Editing an antibody against a Streptomyces RICIN domain-containing protein

The starting design is an antibody Fv, modelled against a Streptomyces RICIN domain-containing protein with loops from both variable domains on one patch.

Target sequence: MAASHGGNNQKWTVTRTADDSYTLRNVHSGLCADVRDNSKEAGAAVIQWPCSGAANQRWAATWKNGGYTLTSKSSGLLLTLASGADGALISQRPAASGAIQTWSFVPQS

Starting design: VH: QVQLVESGGGVVQPGRSLRLSCAASGFTFSDYMMHWVRQAPGKGLEWVALIDQDGSVTYYADSVKGRFTISRDNSKNTVYLQVNTLRAEDTALYYCARFDDSPESSSTRAFDYWGQGTLVTVSS VL: QSVLTQPPSVSAAPGQMVTISCSGSSSLGSSFRASWYQHLPGTAPKLLIYDNNKRPSGIPDRFSGSKSGTSVTLGITGLQTGDEADYYCGTVDYSLISWVFGGGTKLTVL

Here is the predicted structure of the unmutated complex.
Amino acid sequence: MAASHGGNNQKWTVTRTADDSYTLRNVHSGLCADVRDNSKEAGAAVIQWPCSGAANQRWAATWKNGGYTLTSKSSGLLLTLASGADGALISQRPAASGAIQTWSFVPQS
Amino acid sequence: QVQLVESGGGVVQPGRSLRLSCAASGFTFSDYMMHWVRQAPGKGLEWVALIDQDGSVTYYADSVKGRFTISRDNSKNTVYLQVNTLRAEDTALYYCARFDDSPESSSTRAFDYWGQGTLVTVSS
Amino acid sequence: QSVLTQPPSVSAAPGQMVTISCSGSSSLGSSFRASWYQHLPGTAPKLLIYDNNKRPSGIPDRFSGSKSGTSVTLGITGLQTGDEADYYCGTVDYSLISWVFGGGTKLTVL
Repeated sequence: MAASHGGNNQKWTVTRTADDSYTLRNVHSGLCADVRDNSKEAGAAVIQWPCSGAANQRWAATWKNGGYTLTSKSSGLLLTLASGADGALISQRPAASGAIQTWSFVPQS
Repeated sequence: QVQLVESGGGVVQPGRSLRLSCAASGFTFSDYMMHWVRQAPGKGLEWVALIDQDGSVTYYADSVKGRFTISRDNSKNTVYLQVNTLRAEDTALYYCARFDDSPESSSTRAFDYWGQGTLVTVSS
Repeated sequence: QSVLTQPPSVSAAPGQMVTISCSGSSSLGSSFRASWYQHLPGTAPKLLIYDNNKRPSGIPDRFSGSKSGTSVTLGITGLQTGDEADYYCGTVDYSLISWVFGGGTKLTVL
């Protein structure tokens, strides 16, 4: 299972953990989506870092508005894309209308 | 208790190779990212390379890219550094170090245990 | 090169207090987490401080750490001749998926 946003084209392998959360591993780099420095703050960067299984690399998925929101197990904030442009920055932020916070899970083939 | 023991250093001519080993004990080796750090005579500590918990991800300092290869064998609790095409500036004491990036809440993202080092001398 | 900048040396008398600075470049941002290492010649480096200001078990409380923005400081009180060593700050470099040390500070206890 892979997570993606239509404008970014990056692919993340989604793996379920024992606590019904998910890790997101970048297909190209092999690194995990990681809330930088285990920050609890809104706007903190989500980076790529070697996979550790820590809570700042685990995400709860909730069905919403035709896709999934991804909530950090460490901060409770949502994985948020700054824009639809290629290379747009990823951060954690509270739920907000107009924010890019909905992700698609697609089967790997 | 936690112990890291490096070996494989020696005196070699430029252009030659060595394989450094670091044997780990006293902890669950596969839970930890491992690093190599070196110190040239009269110089400070210089980070060299990292390898993640299962060995699938490696990164290197620019000074050693393409010449050094880090690897690990979790069944033997050992991390390796293959040091190829050695140059005079690679002369250093080479340490292996455990990096605490574990899933526990006490993850320090620091080098909490180090070995005593193995000396590589590149002599022309 | 100058991602973490330390003074090359500091000195103080036994019983006194000293601080060692470690200045991070703006490329690290203000939220980076610093650690400090004591390196006595002929021994392995030893972790003194992690997460800016926390001590591992077995490190006496006369060693302390603090951070304000990109400015990181190691404090040592009650200096002893056995504290004479090189001291390094270090942090993760997230842009390079790597580690960086400061250049090191030699502490002389006079």

H: and L: mark the antibody's heavy and light chains, each numbered sequentially, and unprefixed residues belong to the target. Every structure here is computed, and every outcome is judged from those structures rather than measured.

H:Phe99, H:Asp101, H:Arg109, L:Val92, L:Tyr94 and L:Ile97 gather around Trp49, on a target strand. H:Met33 rests on Pro50, H:Arg109 forms a salt bridge with Asp34, and the light chain meets the loop bearing Arg36 and Asp37. Each trial edits the baseline, the best design so far.

Q: In CDR-H3, H:Asp101 hydrogen-bonds to Trp49 and lies against Ser52, while H:Pro103 rests on Gly53. What is the predicted verdict on H:D101E/H:P103K?

A: Beneficial, and the pair becomes the baseline. H:Glu101 keeps both contacts and adds a hydrogen bond to Ser52, while H:Lys103 only grazes Ala55. Glutamate's extra reach may help, but neither edit is tested alone.

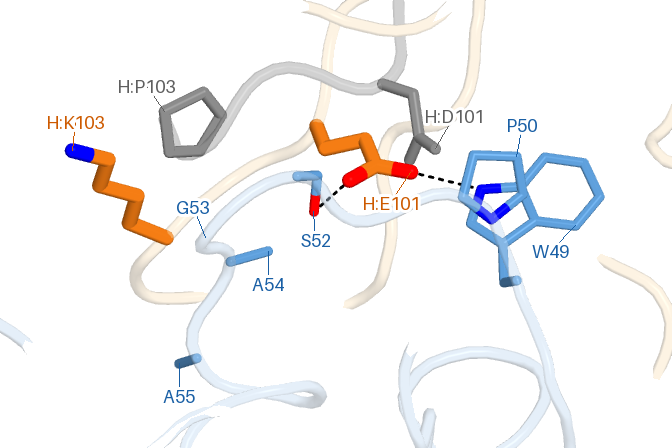
H:D101E/H:P103K beside Trp49, Ser52, Gly53 and Ala55, with old side chains gray, new ones orange and target residues blue. Dashes in these pictures mark polar contacts in a single prediction; a bond that most other predictions lack is treated as absent in the text.

Q: H:Asp52 in CDR-H2 brushes Pro50, and H:Arg109 pairs with Asp34 and leans on Trp49. Is complex formation predicted to be favoured or disfavoured by H:D52V/H:R109K?

A: Strongly disfavoured. The antibody can no longer be placed with confidence. Lysine keeps the charge but lacks arginine's flat guanidinium group, and valine removes a polar group, so either could be responsible.

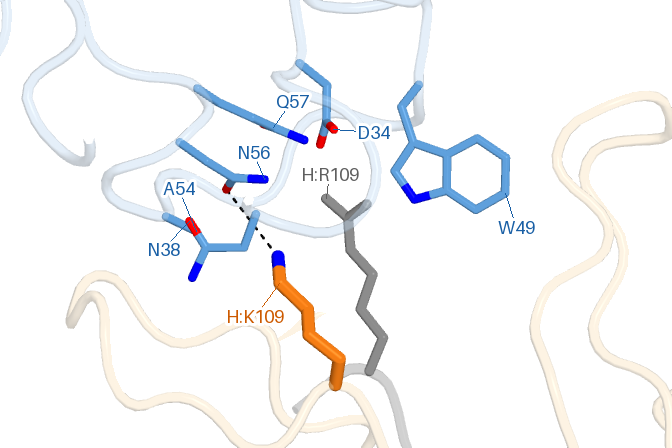
H:R109K near Asp34, Asn38 and Trp49.

Q: H:Met33 in CDR-H1 rests on Pro50, and H:Asp54 in CDR-H2 has no lasting contact. Would H:M33Y/H:D54Y disrupt binding in the model?

A: Yes, severely, and no reliable arrangement emerges. A rigid ring may crowd Pro50 where flexible methionine fits, though the second tyrosine could equally be the cause.

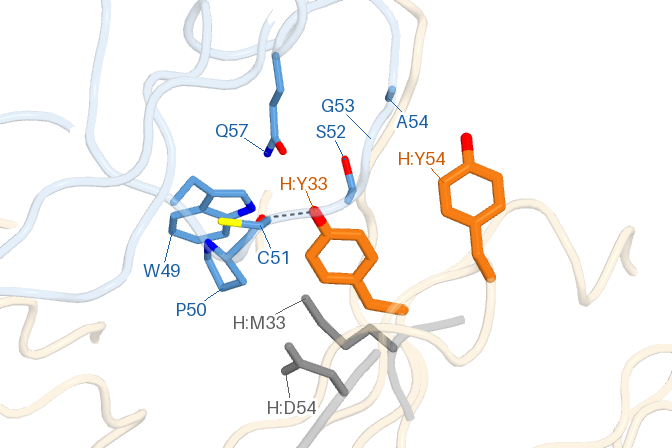
H:M33Y/H:D54Y near Trp49, Pro50, Cys51 and Ser52.

Q: H:Ser106 in CDR-H3 grazes Asn38, and L:Phe32 in CDR-L1 grazes Asp37. Suppose someone swapped in H:S106T/L:F32L. Would that be an upgrade for predicted binding?

A: No, a downgrade. H:Thr106 still skims Asn38, L:Leu32 has no regular partner, and H:Phe99 comes off Trp49. These edge changes may shift the loops, but the contacts offer no clear cause.

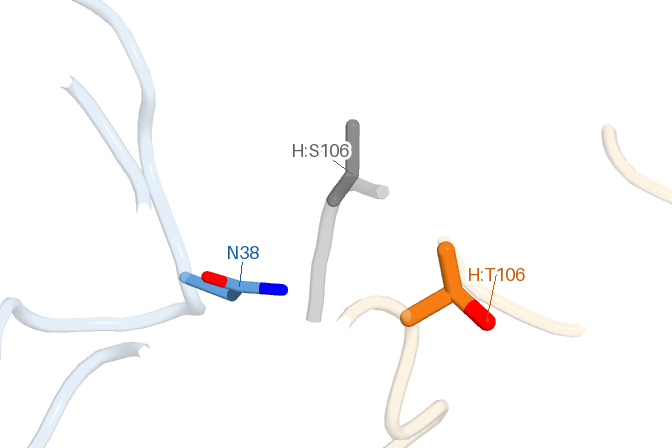
H:S106T beside Asn38, with the old binder laid onto the new pose.

Q: H:Gln53 in CDR-H2 only just reaches Cys51 and Ser52. Is tighter or looser binding expected after H:Q53R?

A: Much tighter, and the edit joins the baseline. H:Arg53 hydrogen-bonds to the backbone of both residues and lies against Ser52. Elsewhere, H:Asp54 gains a salt bridge with Arg25, and H:Lys103 gains backbone hydrogen bonds with Ala55 and Arg58. Arginine's length and several donors probably suit this loop's exposed backbone.

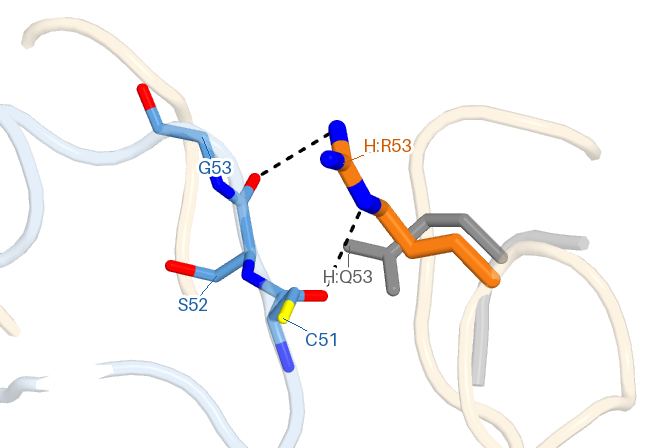
H:Q53R beside Cys51, Ser52 and Gly53.

Q: H:Met33 still sits against Pro50. What is the model's verdict on H:M33N?

A: Detrimental, so methionine stays. H:Asn33 trades the Pro50 packing for a hydrogen bond to the Cys51 backbone. H:Arg53 loses its own bond there, and H:Phe99 and H:Glu101 lose their Trp49 contacts. Despite new packing elsewhere, a short polar residue seems a poor substitute beside proline's nonpolar ring.

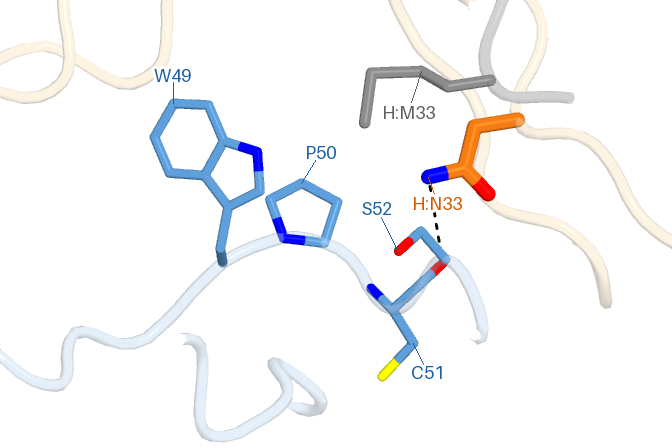
H:M33N near Trp49, Pro50 and Cys51.

Q: H:Arg53 bonds to the backbone of Cys51 and Ser52. Does the model favour or disfavour complex formation after H:R53S?

A: It strongly disfavours it. H:Ser53 bonds to Cys51 but no longer reaches Ser52. The H:Lys103 bond to Ala55 and a salt bridge from H:Glu104 to Arg58 also disappear. Serine is probably too short, and the lost positive charge may matter too.

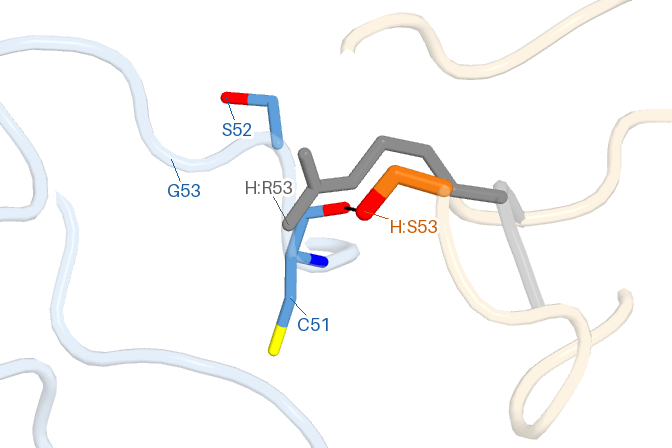
H:R53S beside Cys51 and Ser52.

Q: H:Arg53 holds that same stretch of backbone, while H:Asp100 in CDR-H3 has no steady partner. Would H:R53Q/H:D100R be expected to disrupt binding?

A: No, predicted binding looks undisturbed, and the baseline stands. H:Gln53 lies against Ser52 without the backbone bonds, and H:Arg100 makes no lasting contact. Since undoing H:Q53R should be costly, H:D100R may compensate indirectly, through charge or loop shape. Fitting that, H:Glu101 gains a bond to Ser52 and H:Ser107 one to Asn56.

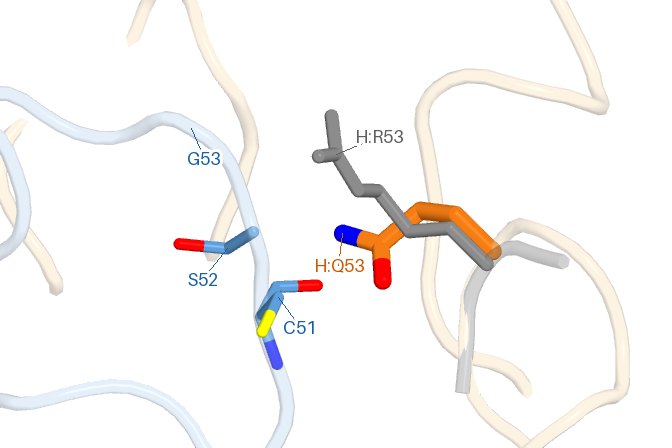
H:R53Q beside Cys51 and Ser52.

Q: H:Asp52 now brushes Arg25 and Pro50. Suppose someone swapped in H:D52Q. Would the model call that an upgrade?

A: No, more of a wash, so aspartate stays. H:Gln52 settles against Pro50 and Cys51 and bonds to the Cys51 backbone. H:Arg53 loses its bond there, and the links to Ala55 and Arg58 weaken, so gains and losses may cancel.

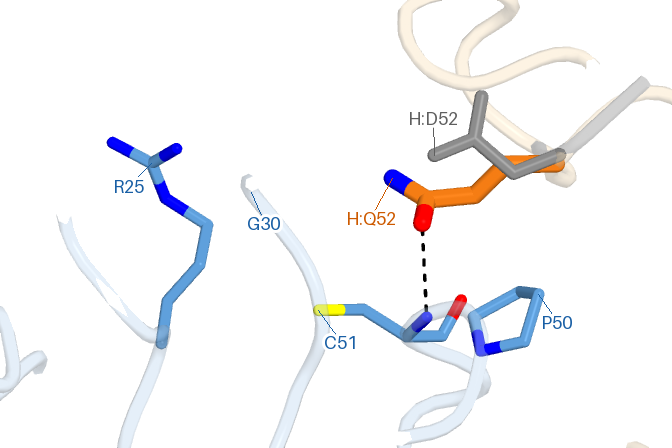
H:D52Q near Arg25, Pro50 and Cys51.

Q: L:Ser98 in CDR-L3 lightly touches Trp49. Is predicted binding tighter or looser after L:S98V?

A: Looser, and the edit is dropped. L:Val98 has no consistent contact. L:Trp99 meets Trp49, but H:Phe99 leaves it, and the heavy chain loses bonds to Cys51 and Ala55. The branched side chain may reshape the loop and unsettle its neighbours.

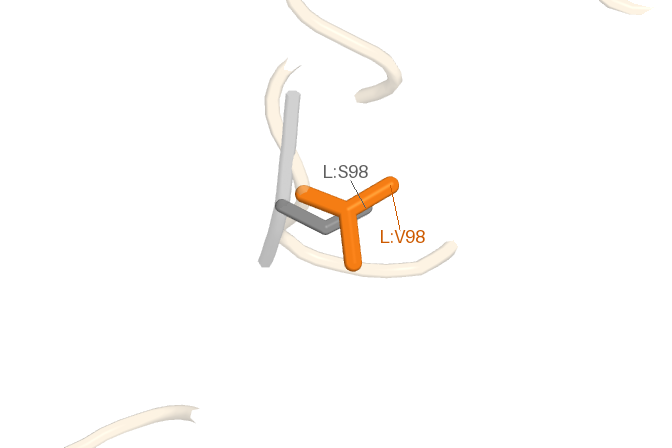
L:S98V, with no target residue close enough to be drawn.

Q: L:Val92 in CDR-L3 lies against Trp49. What is the computed verdict on L:V92P?

A: Beneficial, and it is carried forward. L:Pro92 keeps the Trp49 contact and L:Ile97 regains packing with Leu31, although the CDR-H3 links to Ala55 and Arg58 are lost. Proline's compact ring may fit well against the indole while stiffening the loop.

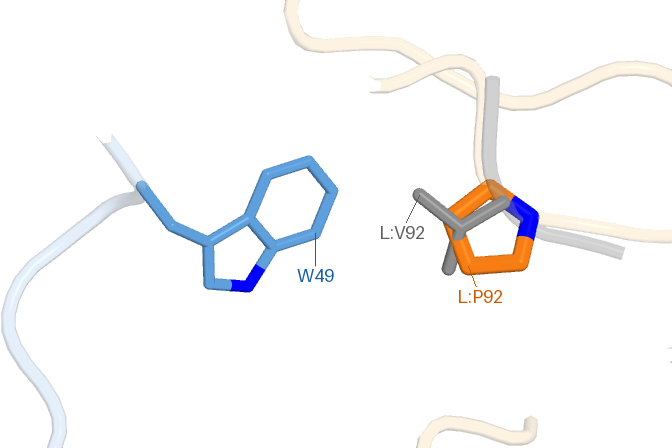
L:V92P beside Trp49.

Q: L:Phe32 currently has no steady hold on the target. Is complex formation predicted to be favoured or disfavoured by L:F32H?

A: Neither, so the baseline is unchanged. L:His32 skims Arg36 and Asp37, L:Ser31 gains a hydrogen bond to Arg36, and H:Phe99 slips off Trp49. This edge position seems to accept either ring, and losing the H:Phe99 contact is evidently not always costly.

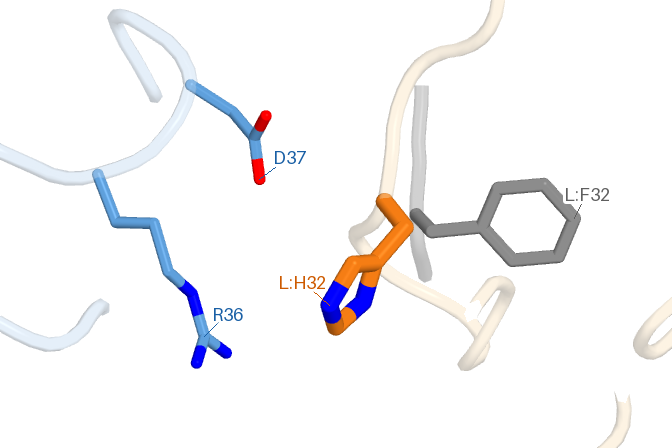
L:F32H near Arg36 and Asp37.

Q: H:Arg109 pairs with Asp34. L:Tyr94 in CDR-L3 lies against Arg36, Asp37, Ile47 and Trp49, and hydrogen-bonds to Asp37. Would H:R109S/L:Y94F disrupt modelled binding?

A: Yes, badly. H:Ser109 loses the salt bridge, and L:Phe94 keeps the packing but not the hydrogen bond. H:Phe99 and H:Lys103 also lose packing. Two target aspartates each give up a polar partner, a plausible cause, though the edits' shares cannot be separated.

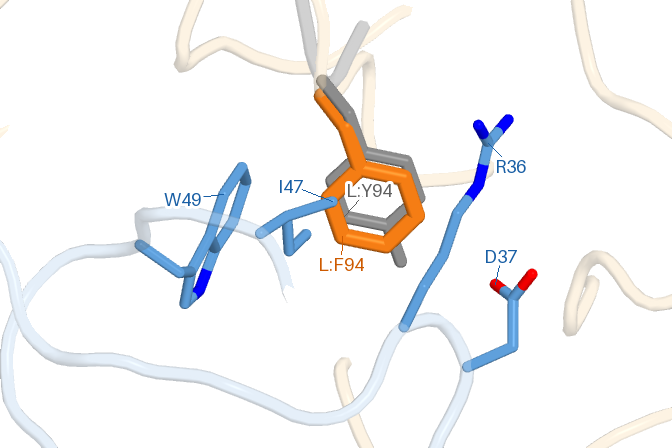
L:Y94F among Arg36, Asp37, Ile47 and Trp49.

Q: L:Pro92 rests on Trp49. Suppose someone swapped in L:P92M. Would that be a predicted upgrade?

A: No, a large downgrade. L:Met92 still touches Trp49, but H:Phe99 no longer does. Valine, proline and methionine all make the contact, so the difference probably lies in compactness and loop rigidity.

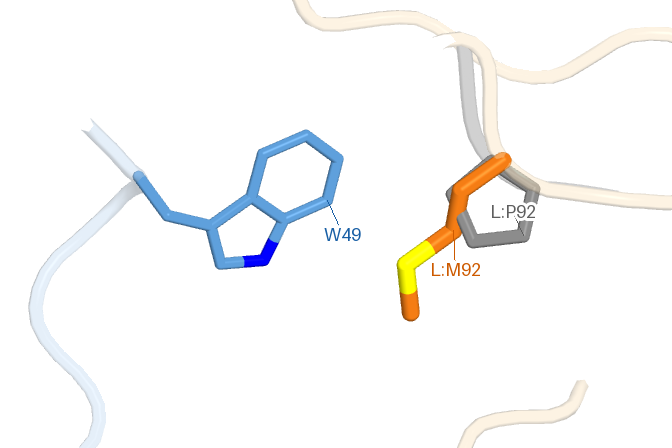
L:P92M beside Trp49.

Q: H:Leu50 in CDR-H2 just brushes the target's Pro50. Does the model expect tighter or looser binding after H:L50P?

A: Much looser. H:Pro50 has no regular contact, H:Arg53 loses its bond to Ser52, and H:Val57 shifts from Gly30 to Leu31. Proline lacks a backbone NH and may distort the strand that supports CDR-H2.

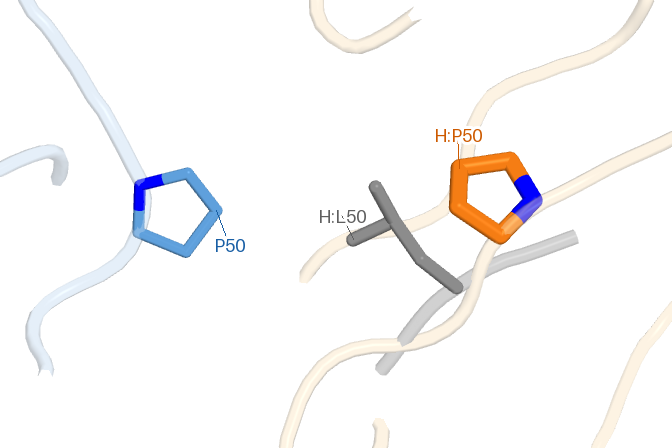
H:L50P near the target's Pro50.

Q: In this baseline H:Asp52 forms a salt bridge with Arg25, and L:Asp93 in CDR-L3 grazes Trp49. What is the predicted verdict on H:D52L/L:D93L?

A: Strongly detrimental, with no dependable placement of the antibody. Leucine cannot pair with Arg25, and both trials with a nonpolar residue at H:52 fare badly while glutamine is tolerated. Each includes a second edit, however, so L:D93L could be responsible here.

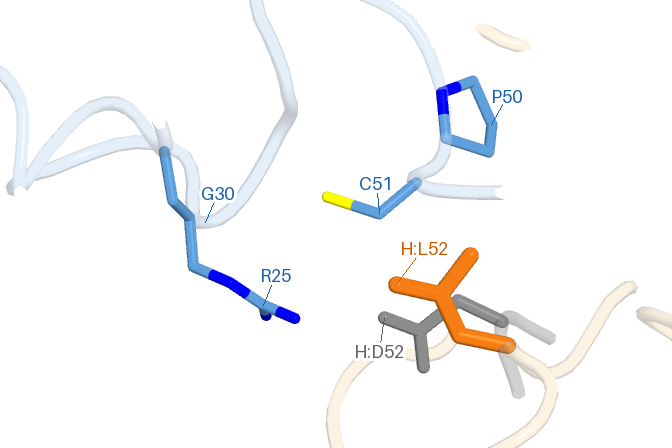
H:D52L near Arg25, Gly30, Pro50 and Cys51.

The best design overall carries H:Q53R/H:D101E/H:P103K/L:V92P. It is predicted to bind far better than the start, with moderate confidence in the modelled interface.

Final design: VH: QVQLVESGGGVVQPGRSLRLSCAASGFTFSDYMMHWVRQAPGKGLEWVALIDRDGSVTYYADSVKGRFTISRDNSKNTVYLQVNTLRAEDTALYYCARFDESKESSSTRAFDYWGQGTLVTVSS VL: QSVLTQPPSVSAAPGQMVTISCSGSSSLGSSFRASWYQHLPGTAPKLLIYDNNKRPSGIPDRFSGSKSGTSVTLGITGLQTGDEADYYCGTPDYSLISWVFGGGTKLTVL

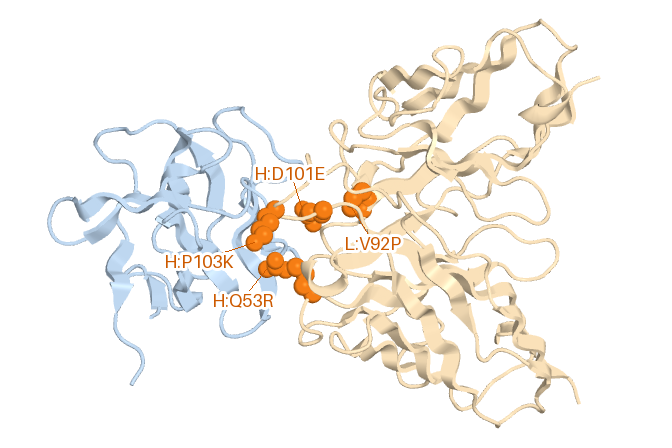
The whole final complex, with the target pale blue, the binder pale orange and side chains that differ from the start as orange spheres.

The predictions favour close nonpolar packing around Trp49 and Pro50, with compact proline at L:92 and flexible methionine at H:33, alongside H:Phe99 and L:Ile97. Along Cys51 and Ser52 they favour a long hydrogen-bond donor, H:Arg53. H:Glu101, which bonds to Trp49, and H:Lys103 are supported as a pair, although the glutamate sits close to the like charge of Asp34.

They also favour keeping polar partners for the target's charges: H:Arg109 for Asp34, L:Tyr94 for Asp37 and a polar residue at H:52 near Arg25, though the evidence for keeping these comes largely from paired edits. They disfavour short polar residues at H:33 and H:53, methionine at L:92, valine at L:98 and proline at H:50. Even a position that hardly meets the target may shape the loops that do.